Sequential replacements in a three-helix minibinder against an SRPBCC family protein from Halosimplex

Target, an SRPBCC family protein from Halosimplex (possibly one domain of it): MRAAISRVVHASPETVAERLTPRAVVEAEGRFAVKDVSVEGDRTVVTAWPSGHPFATRFAFEDRPDGFAYWRLSEARPFVTAETTVTLVPEGDGERTRVEVASEVETAVPLPLVERAAARRRRRDIERLVARLDEIVH
Starting minibinder, 69 residues: PPPVDLEFVEFLRHIFRRLRRRRRAGRASAEEDAYYRVVKAIYQQFLAEMRNSDDPRYRRLFLRYFDLD

The two are predicted to dock like this:
Amino acid sequence: MRAAISRVVHASPETVAERLTPRAVVEAEGRFAVKDVSVEGDRTVVTAWPSGHPFATRFAFEDRPDGFAYWRLSEARPFVTAETTVTLVPEGDGERTRVEVASEVETAVPLPLVERAAARRRRRDIERLVARLDEIVH
Amino acid sequence: PPPVDLEFVEFLRHIFRRLRRRRRAGRASAEEDAYYRVVKAIYQQFLAEMRNSDDPRYRRLFLRYFDLD
């Protein structure tokens, strides 16, 4: 199942790439408080606390030619996974950027109700990210 | 390291409670009853893993998420 949203912001792709950091992304999704950001080889790892959990959650971020991708690192047995790609598309004469956010959502439970609910939950997460883009880049 | 995905447990709990509410209200279709039974079984499996965990933090969380009748 796929969840995807795009938005145009009035900032160059270079400005968006500089401001839309791994920390900013995780904070903007709104379910986590970031504790730490570290570089581990070709990856940036964000460590964050979800509300009500005694355990931190980790996210891996990797560069892509026109943006980046990220996913949750899990030592547990995950039943829902989502790899998210952020693509920065120039618009105008480079004065604006279309920020395309897409998640491929997979469940270990092949039930249509569960799959649709997981995709809807993920869509709400990326809606929160997209809603905060102006705040992040300006 | 945790033995289960707690975010997914919370997600399953939400779905389980929604289906149970509809079933208790007499508004569940046959398809929803089938989903209820499967979701309940999966949720029970996660609860058992938390109850039986070597990590006492998970055993304490079991009581918080235990919601079966």

The binder is modelled against a site built from several parts of the target: loop residues Arg31 and Gly52 to Phe55, strand residues such as Phe32, Arg72 and Val80, the loop from Glu75 to Phe79, and the stretch from Val109 through the helix that carries Pro112 to Arg121. The surface is mixed, with non-polar side chains lying among several arginines. In the starting design, helix 1 supplies most of the contacts, including Phe8, Phe11 and Ile15, while helix 2 covers target Val109 to Leu113 and helix 3 covers target Pro54 and Phe55. All structures here are computed, and every effect on binding comes from a prediction model, not from a laboratory test. Whether any of these designs binds is unknown.

The first mutant carries Tyr58 to Arg. Tyr58 sits on binder helix 3 and rests against target Phe55. The binder bearing Arg58 is predicted to underperform the working design, so Tyr58 stays. The model does not place the arginine with confidence. A likely reason is the loss of an aromatic partner for Phe55.

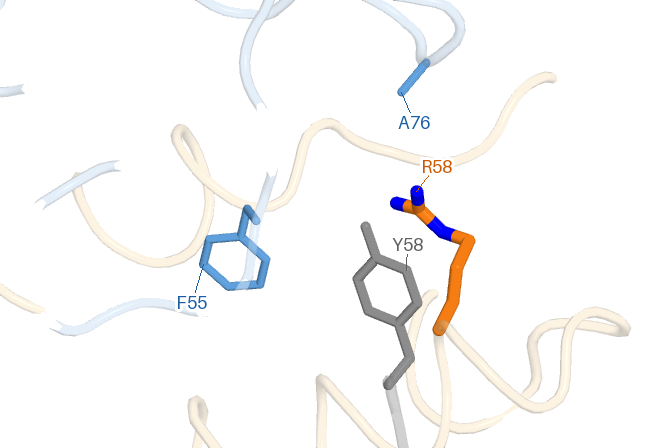
Tyr58 to Arg on the binder, with the old side chain in gray, the new one in orange, and target Phe55 and Ala76 in blue. The close-ups each come from a single predicted structure, whose polar contacts are dashed; a bond that most other predictions lack is treated as absent in the text.

The next mutant combines Asp5 to Tyr, Glu7 to Tyr, Tyr35 to Trp and Ile42 to Met. Asp5 forms a salt bridge with target Arg72; Glu7 forms salt bridges with target Arg31, Arg72 and Arg121 and also touches Phe32 and His53. On helix 2, Tyr35 covers target Leu111, Pro112 and Leu113, and Ile42 meets Val109. With all four in place, the binder is modelled to bind the target less readily, and none is kept. No new side chain has a confident position. Removing two acids that face arginines may contribute, but the four effects cannot be separated.

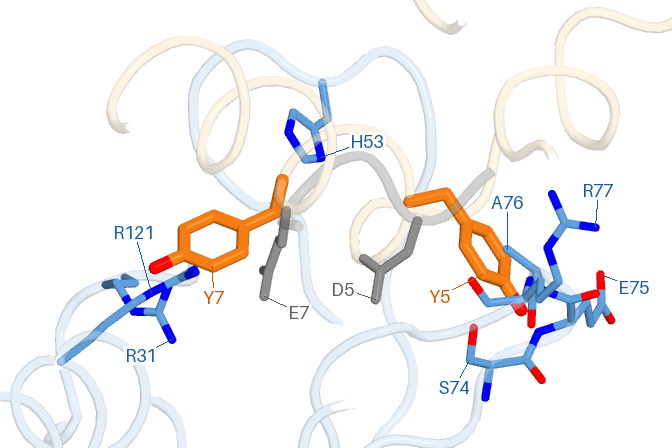
Asp5 to Tyr and Glu7 to Tyr, laid onto the earlier design's pose, near target Arg31, His53, Arg77 and Arg121.

The third mutant has Val38 to Trp, on helix 2, where valine touches target Leu111. Following this replacement, the binder–target complex shows impaired predicted binding, and valine is retained. The tryptophan's position is uncertain; its bulk may be too great for a place that holds a small side chain.

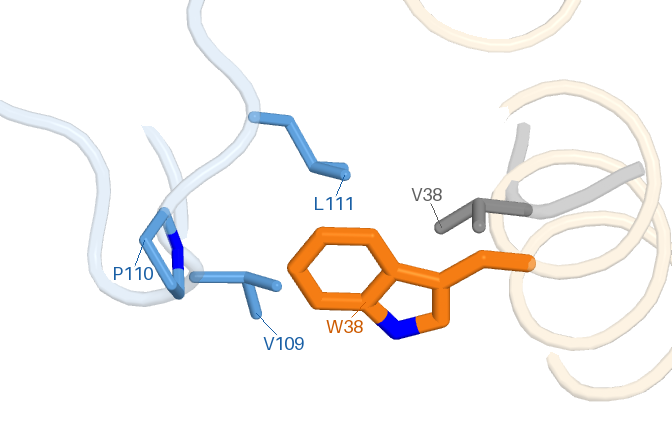
Val38 to Trp on the binder, with target Val109, Pro110 and Leu111.

Tyr35 to Gln comes next, alone this time. The tyrosine lies over target Leu111, Pro112 and Leu113. The binder bearing Gln35 is predicted to outperform the working design and replaces it. The glutamine still touches Leu111 and Leu113, and its side chain hydrogen-bonds to the backbone of Leu113. That polar contact, made without giving up all the non-polar ones, is a plausible reason.

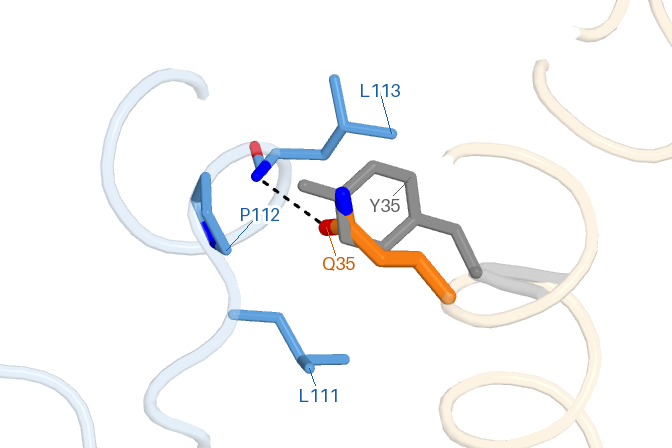
Tyr35 to Gln on the binder, with target Leu111, Pro112 and Leu113.

The following mutant carries Arg57 to Leu, on helix 3, where the arginine lies against target Pro54 and Phe55. With leucine there, the binder is expected to bind the target less readily, and Arg57 stays. Leucine touches the same two residues, while Phe11, elsewhere, loses its contact with target Val114. The contacts at position 57 itself do not explain the drop.

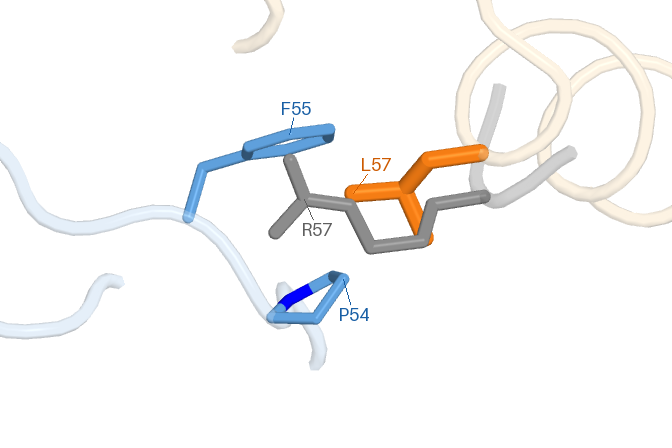
Arg57 to Leu on the binder, with target Pro54 and Phe55.

Position 58 is then revisited with Tyr58 to Gly, again removing the tyrosine that meets target Phe55. Following this replacement, the complex shows impaired predicted binding, and the tyrosine is kept. Glycine has no side chain and makes no steady contact with the target. As with arginine here, the simplest inference is that Phe55 loses its aromatic neighbor.

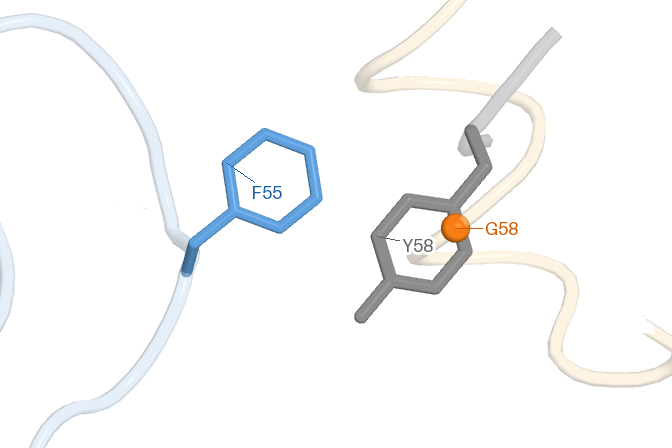
Tyr58 to Gly on the binder, with target Phe55.

Ile15 to Arg changes the middle of helix 1, where isoleucine touches target Val114 and Ala117. The binder bearing Arg15 is predicted to fall far below the working design, and isoleucine stays. The arginine has no confident position. A charged side chain probably suits this non-polar patch poorly.

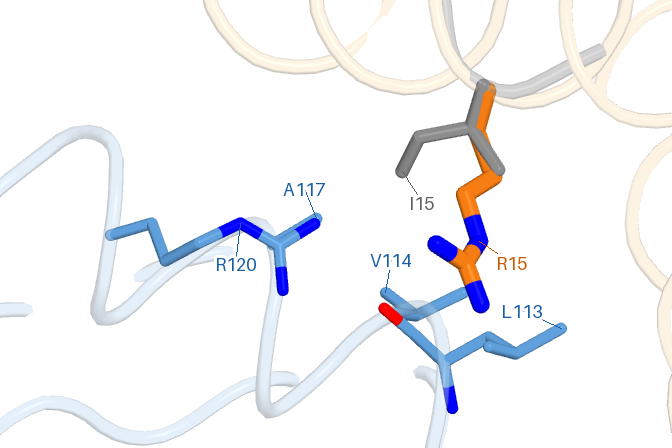
Ile15 to Arg, laid onto the earlier design's pose, with target Leu113, Val114, Ala117 and Arg120.

The next mutant pairs Pro3 to Met with Val39 to Ile. Pro3, in the loop before helix 1, touches target Ala76; Val39, on helix 2, makes only marginal contact with target Leu111 and Val114. With both in place, the binder is modelled to bind the target more readily and becomes the working design. Met3 keeps Ala76 and adds a hydrogen bond between its backbone and that of target Arg77. Ile39 now rests firmly on Leu111 and Val114, as its extra carbon might allow. The gain cannot be divided between the two.

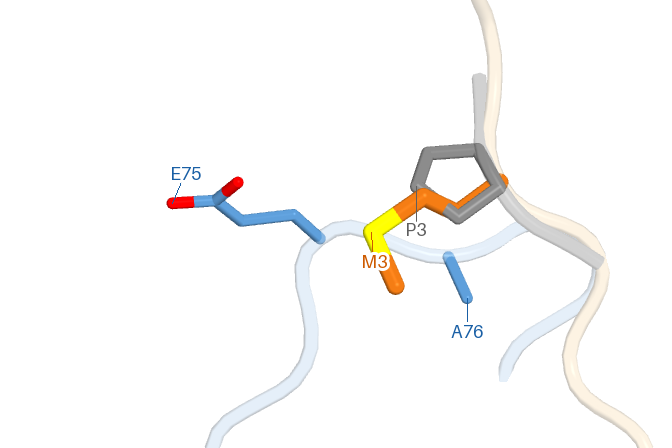
Pro3 to Met on the binder, with target Glu75 and Ala76.

Leu61 to Phe alters helix 3, where leucine touches target Pro54 and Phe55. Following this replacement, the complex shows essentially unchanged predicted binding, and the working design keeps leucine. Phe61 meets His53 and Pro54 instead, so one set of contacts appears to stand in for the other.

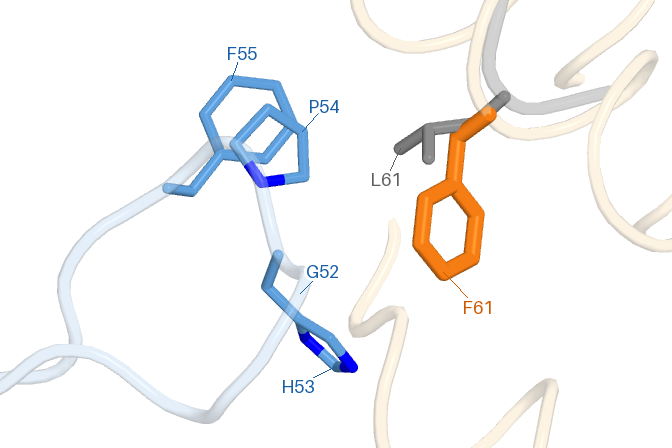
Leu61 to Phe on the binder, with target Gly52, His53, Pro54 and Phe55.

In the mutant with Ile42 to Lys, the isoleucine being replaced touches target Val109 from helix 2. The binder bearing Lys42 is predicted to perform like the working design, and isoleucine is retained. Lysine still touches Val109, perhaps through the carbon portion of its chain. A salt bridge between binder Glu31 and target Arg116 also appears, without a clear predicted benefit.

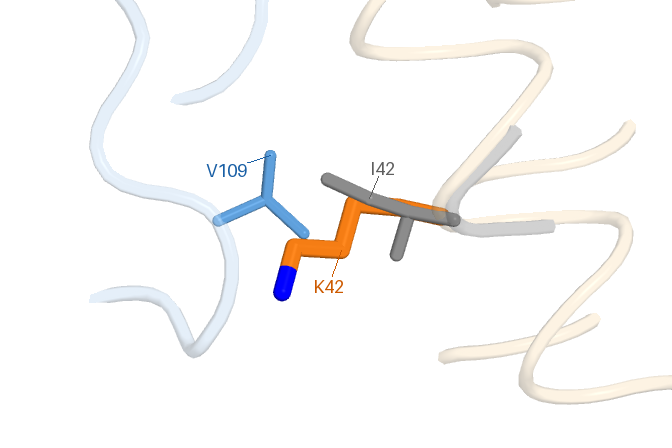
Ile42 to Lys on the binder, with target Val109.

Four replacements follow together: Val4 to Pro, Leu6 to Thr, Phe46 to Leu and Arg60 to Ala. Val4 makes slight contact with target Ala76 and Arg77, Leu6 touches His53 and Phe55, Phe46 lies on Arg77 and Pro78, and Arg60 has no steady partner. With the set in place, the binder is computed to bind the target more readily, and all four are carried forward. Pro4 contacts the target as slightly as valine did, Thr6 keeps Phe55, Leu46 moves to Phe79, and Ala60 remains without a partner. These contacts do not show which replacement matters.

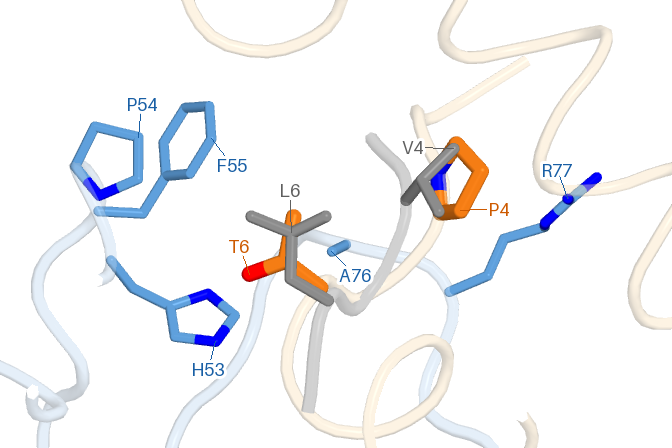
Val4 to Pro and Leu6 to Thr on the binder, with target His53, Pro54, Phe55, Ala76 and Arg77.

Phe11 to Leu and Arg57 to Tyr are tested as a pair. Phe11, on helix 1, touches target Val80, Ala117, Ala118 and Arg121; Arg57 touches Pro54 and Phe55 and hydrogen-bonds to the backbone of Pro54. Following the two replacements, the complex shows impaired predicted binding, and neither is kept. Leu11 no longer reaches Val80, and Tyr57 exchanges the bond to Pro54 for one to His53. Either loss could contribute.

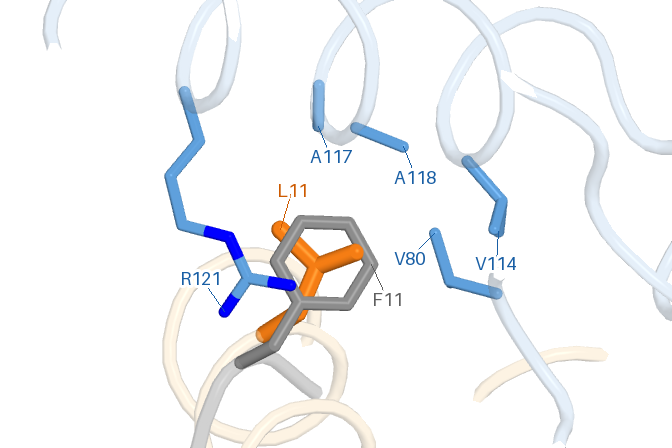
Phe11 to Leu on the binder, with target Val80, Val114, Ala117, Ala118 and Arg121.

Glu10 to Ile replaces an acid on helix 1 that lies against target His53. The binder bearing Ile10 is predicted to perform like the working design, so glutamate stays. Isoleucine also touches His53, and small gains and losses at neighboring residues leave no clear advantage.

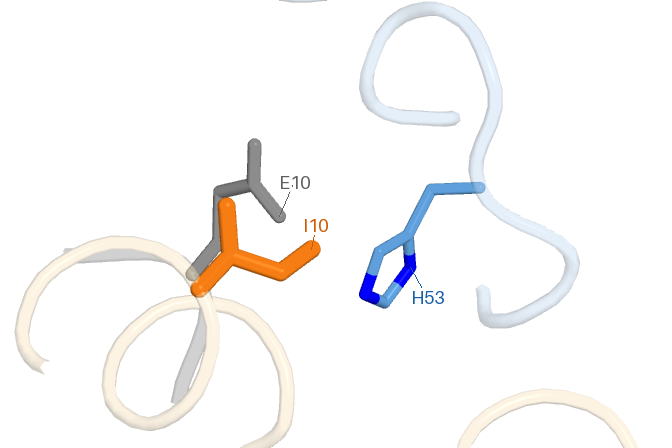
Glu10 to Ile on the binder, with target His53.

The same glutamate, still against His53, is next exchanged in Glu10 to Lys. With lysine there, the binder is expected to bind the target as before, and the working design is unchanged. Lysine too touches His53, which suggests that charge matters little at this position.

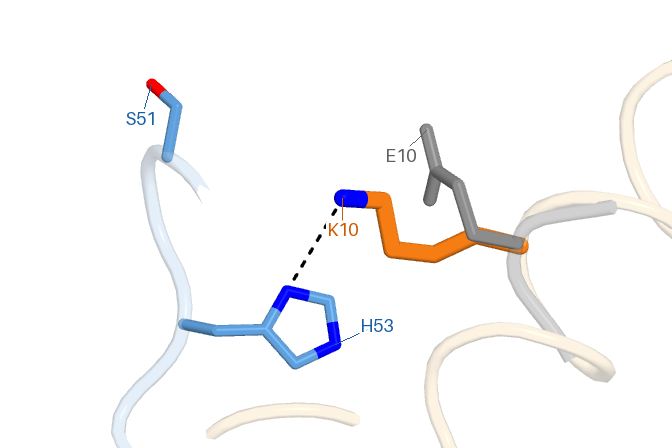
Glu10 to Lys on the binder, with target Ser51 and His53.

Glu7 to Met acts on helix 1, where glutamate forms salt bridges with target Arg31 and Arg72 and touches Phe32. Following this replacement, the complex shows improved predicted binding, and Met7 joins the working design. The salt bridges go, but methionine touches Phe32, Pro50, His53, Thr57 and Arg72. Broader contact from a long, non-polar side chain may outweigh the lost charge pairing.

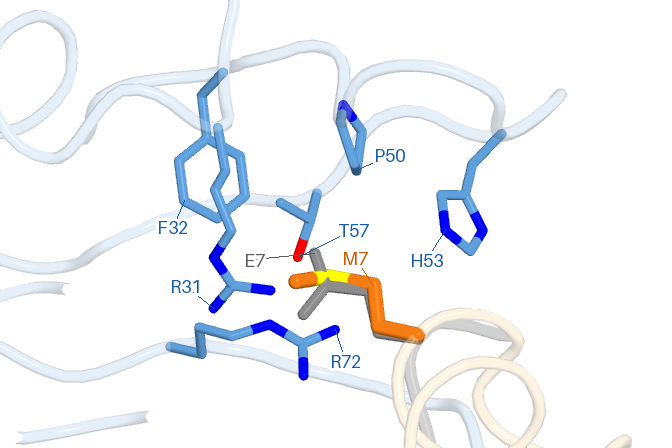
Glu7 to Met on the binder, with target Arg31, Phe32, Pro50, His53, Thr57 and Arg72.

Another mutant joins Pro4 to Phe with Phe8 to Arg. Pro4 contacts target Ala76 and Arg77 slightly, whereas Phe8, on helix 1, is set against Phe79, Val80 and Val109. The binder bearing both is predicted to fall far below the working design, and neither is kept. Phe4 gains firmer contact with Arg77, but Arg8 retains only Phe79, and the backbone bond from Met3 to Arg77 disappears. Putting a charge among non-polar residues is a likely contributor, though the pair is not separated.

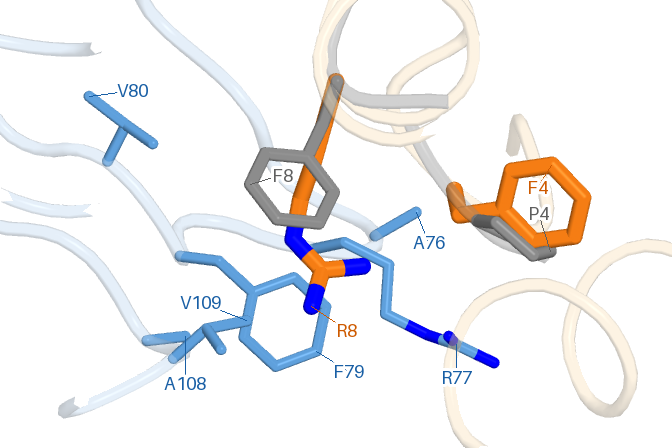
Pro4 to Phe and Phe8 to Arg on the binder, with target Ala76, Arg77, Phe79, Val80, Ala108 and Val109.

The last mutant combines Pro2 to Asp, Pro4 to Tyr, Met7 to Ile and Ile15 to Val. Pro2 touches target Ala76 and Arg77, Pro4 meets the same pair slightly, Met7 spans Phe32 to Arg72, and Ile15 touches Val114 and Ala117. With all four in place, the binder is modelled to bind the target far less readily, and none is kept. Ile7 loses Pro50 and His53, Val15 has only slight contact, and the Met3 backbone bond and the Glu49 salt bridge to Arg77 are gone. Shorter side chains at 7 and 15 may contribute, but the shares are unknown.

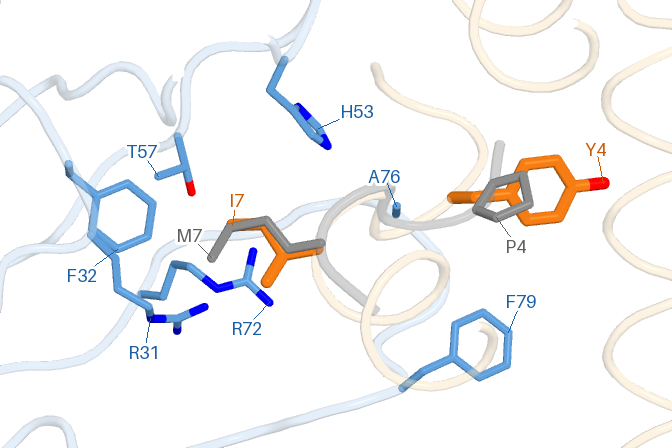
Pro4 to Tyr and Met7 to Ile on the binder, with target Arg31, Phe32, His53, Thr57, Arg72, Ala76 and Phe79.

The best design overall is therefore the Glu7 to Met mutant, which also carries Pro3 to Met, Val4 to Pro, Leu6 to Thr, Tyr35 to Gln, Val39 to Ile, Phe46 to Leu and Arg60 to Ala. It is predicted to bind far better than the starting design.

Best design: PPMPDTMFVEFLRHIFRRLRRRRRAGRASAEEDAQYRVIKAIYQQLLAEMRNSDDPRYRALFLRYFDLD

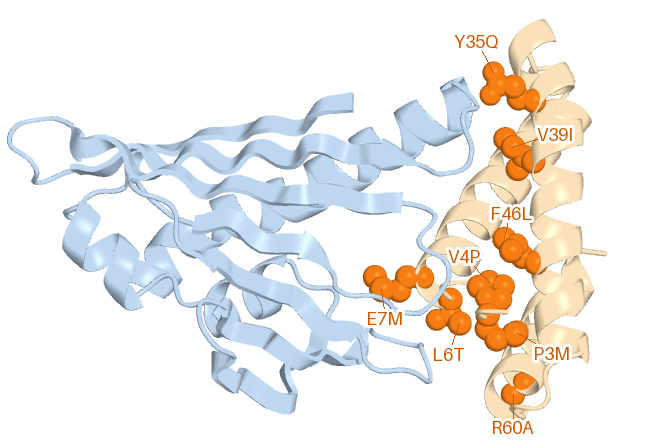
The whole final complex, with the target in pale blue, the binder in pale orange, and the side chains that differ from the start as orange spheres.

For this target, the predictions favor a non-polar face on helix 1: Phe8 against Phe79, Val80 and Val109, Phe11 and Ile15 against the helix around Val114 to Arg121, and a long, flexible methionine at position 7. Arginine at 15 is strongly disfavored; arginine at 8 is suspect, though tested only alongside another replacement. On helix 3, the predictions favor tyrosine at 58, facing Phe55, over arginine or glycine, and arginine at 57 over leucine, with tyrosine there less certain. On helix 2, they favor glutamine at 35, which pairs with the backbone of Leu113, and a small side chain at 38 rather than tryptophan. Asp5 and Glu49 form salt bridges with target Arg72 and Arg77 in the final model and seem worth keeping, although neither was tested alone. Positions 10, 42 and 61 tolerate the single replacements tried, which leaves room there for other design needs.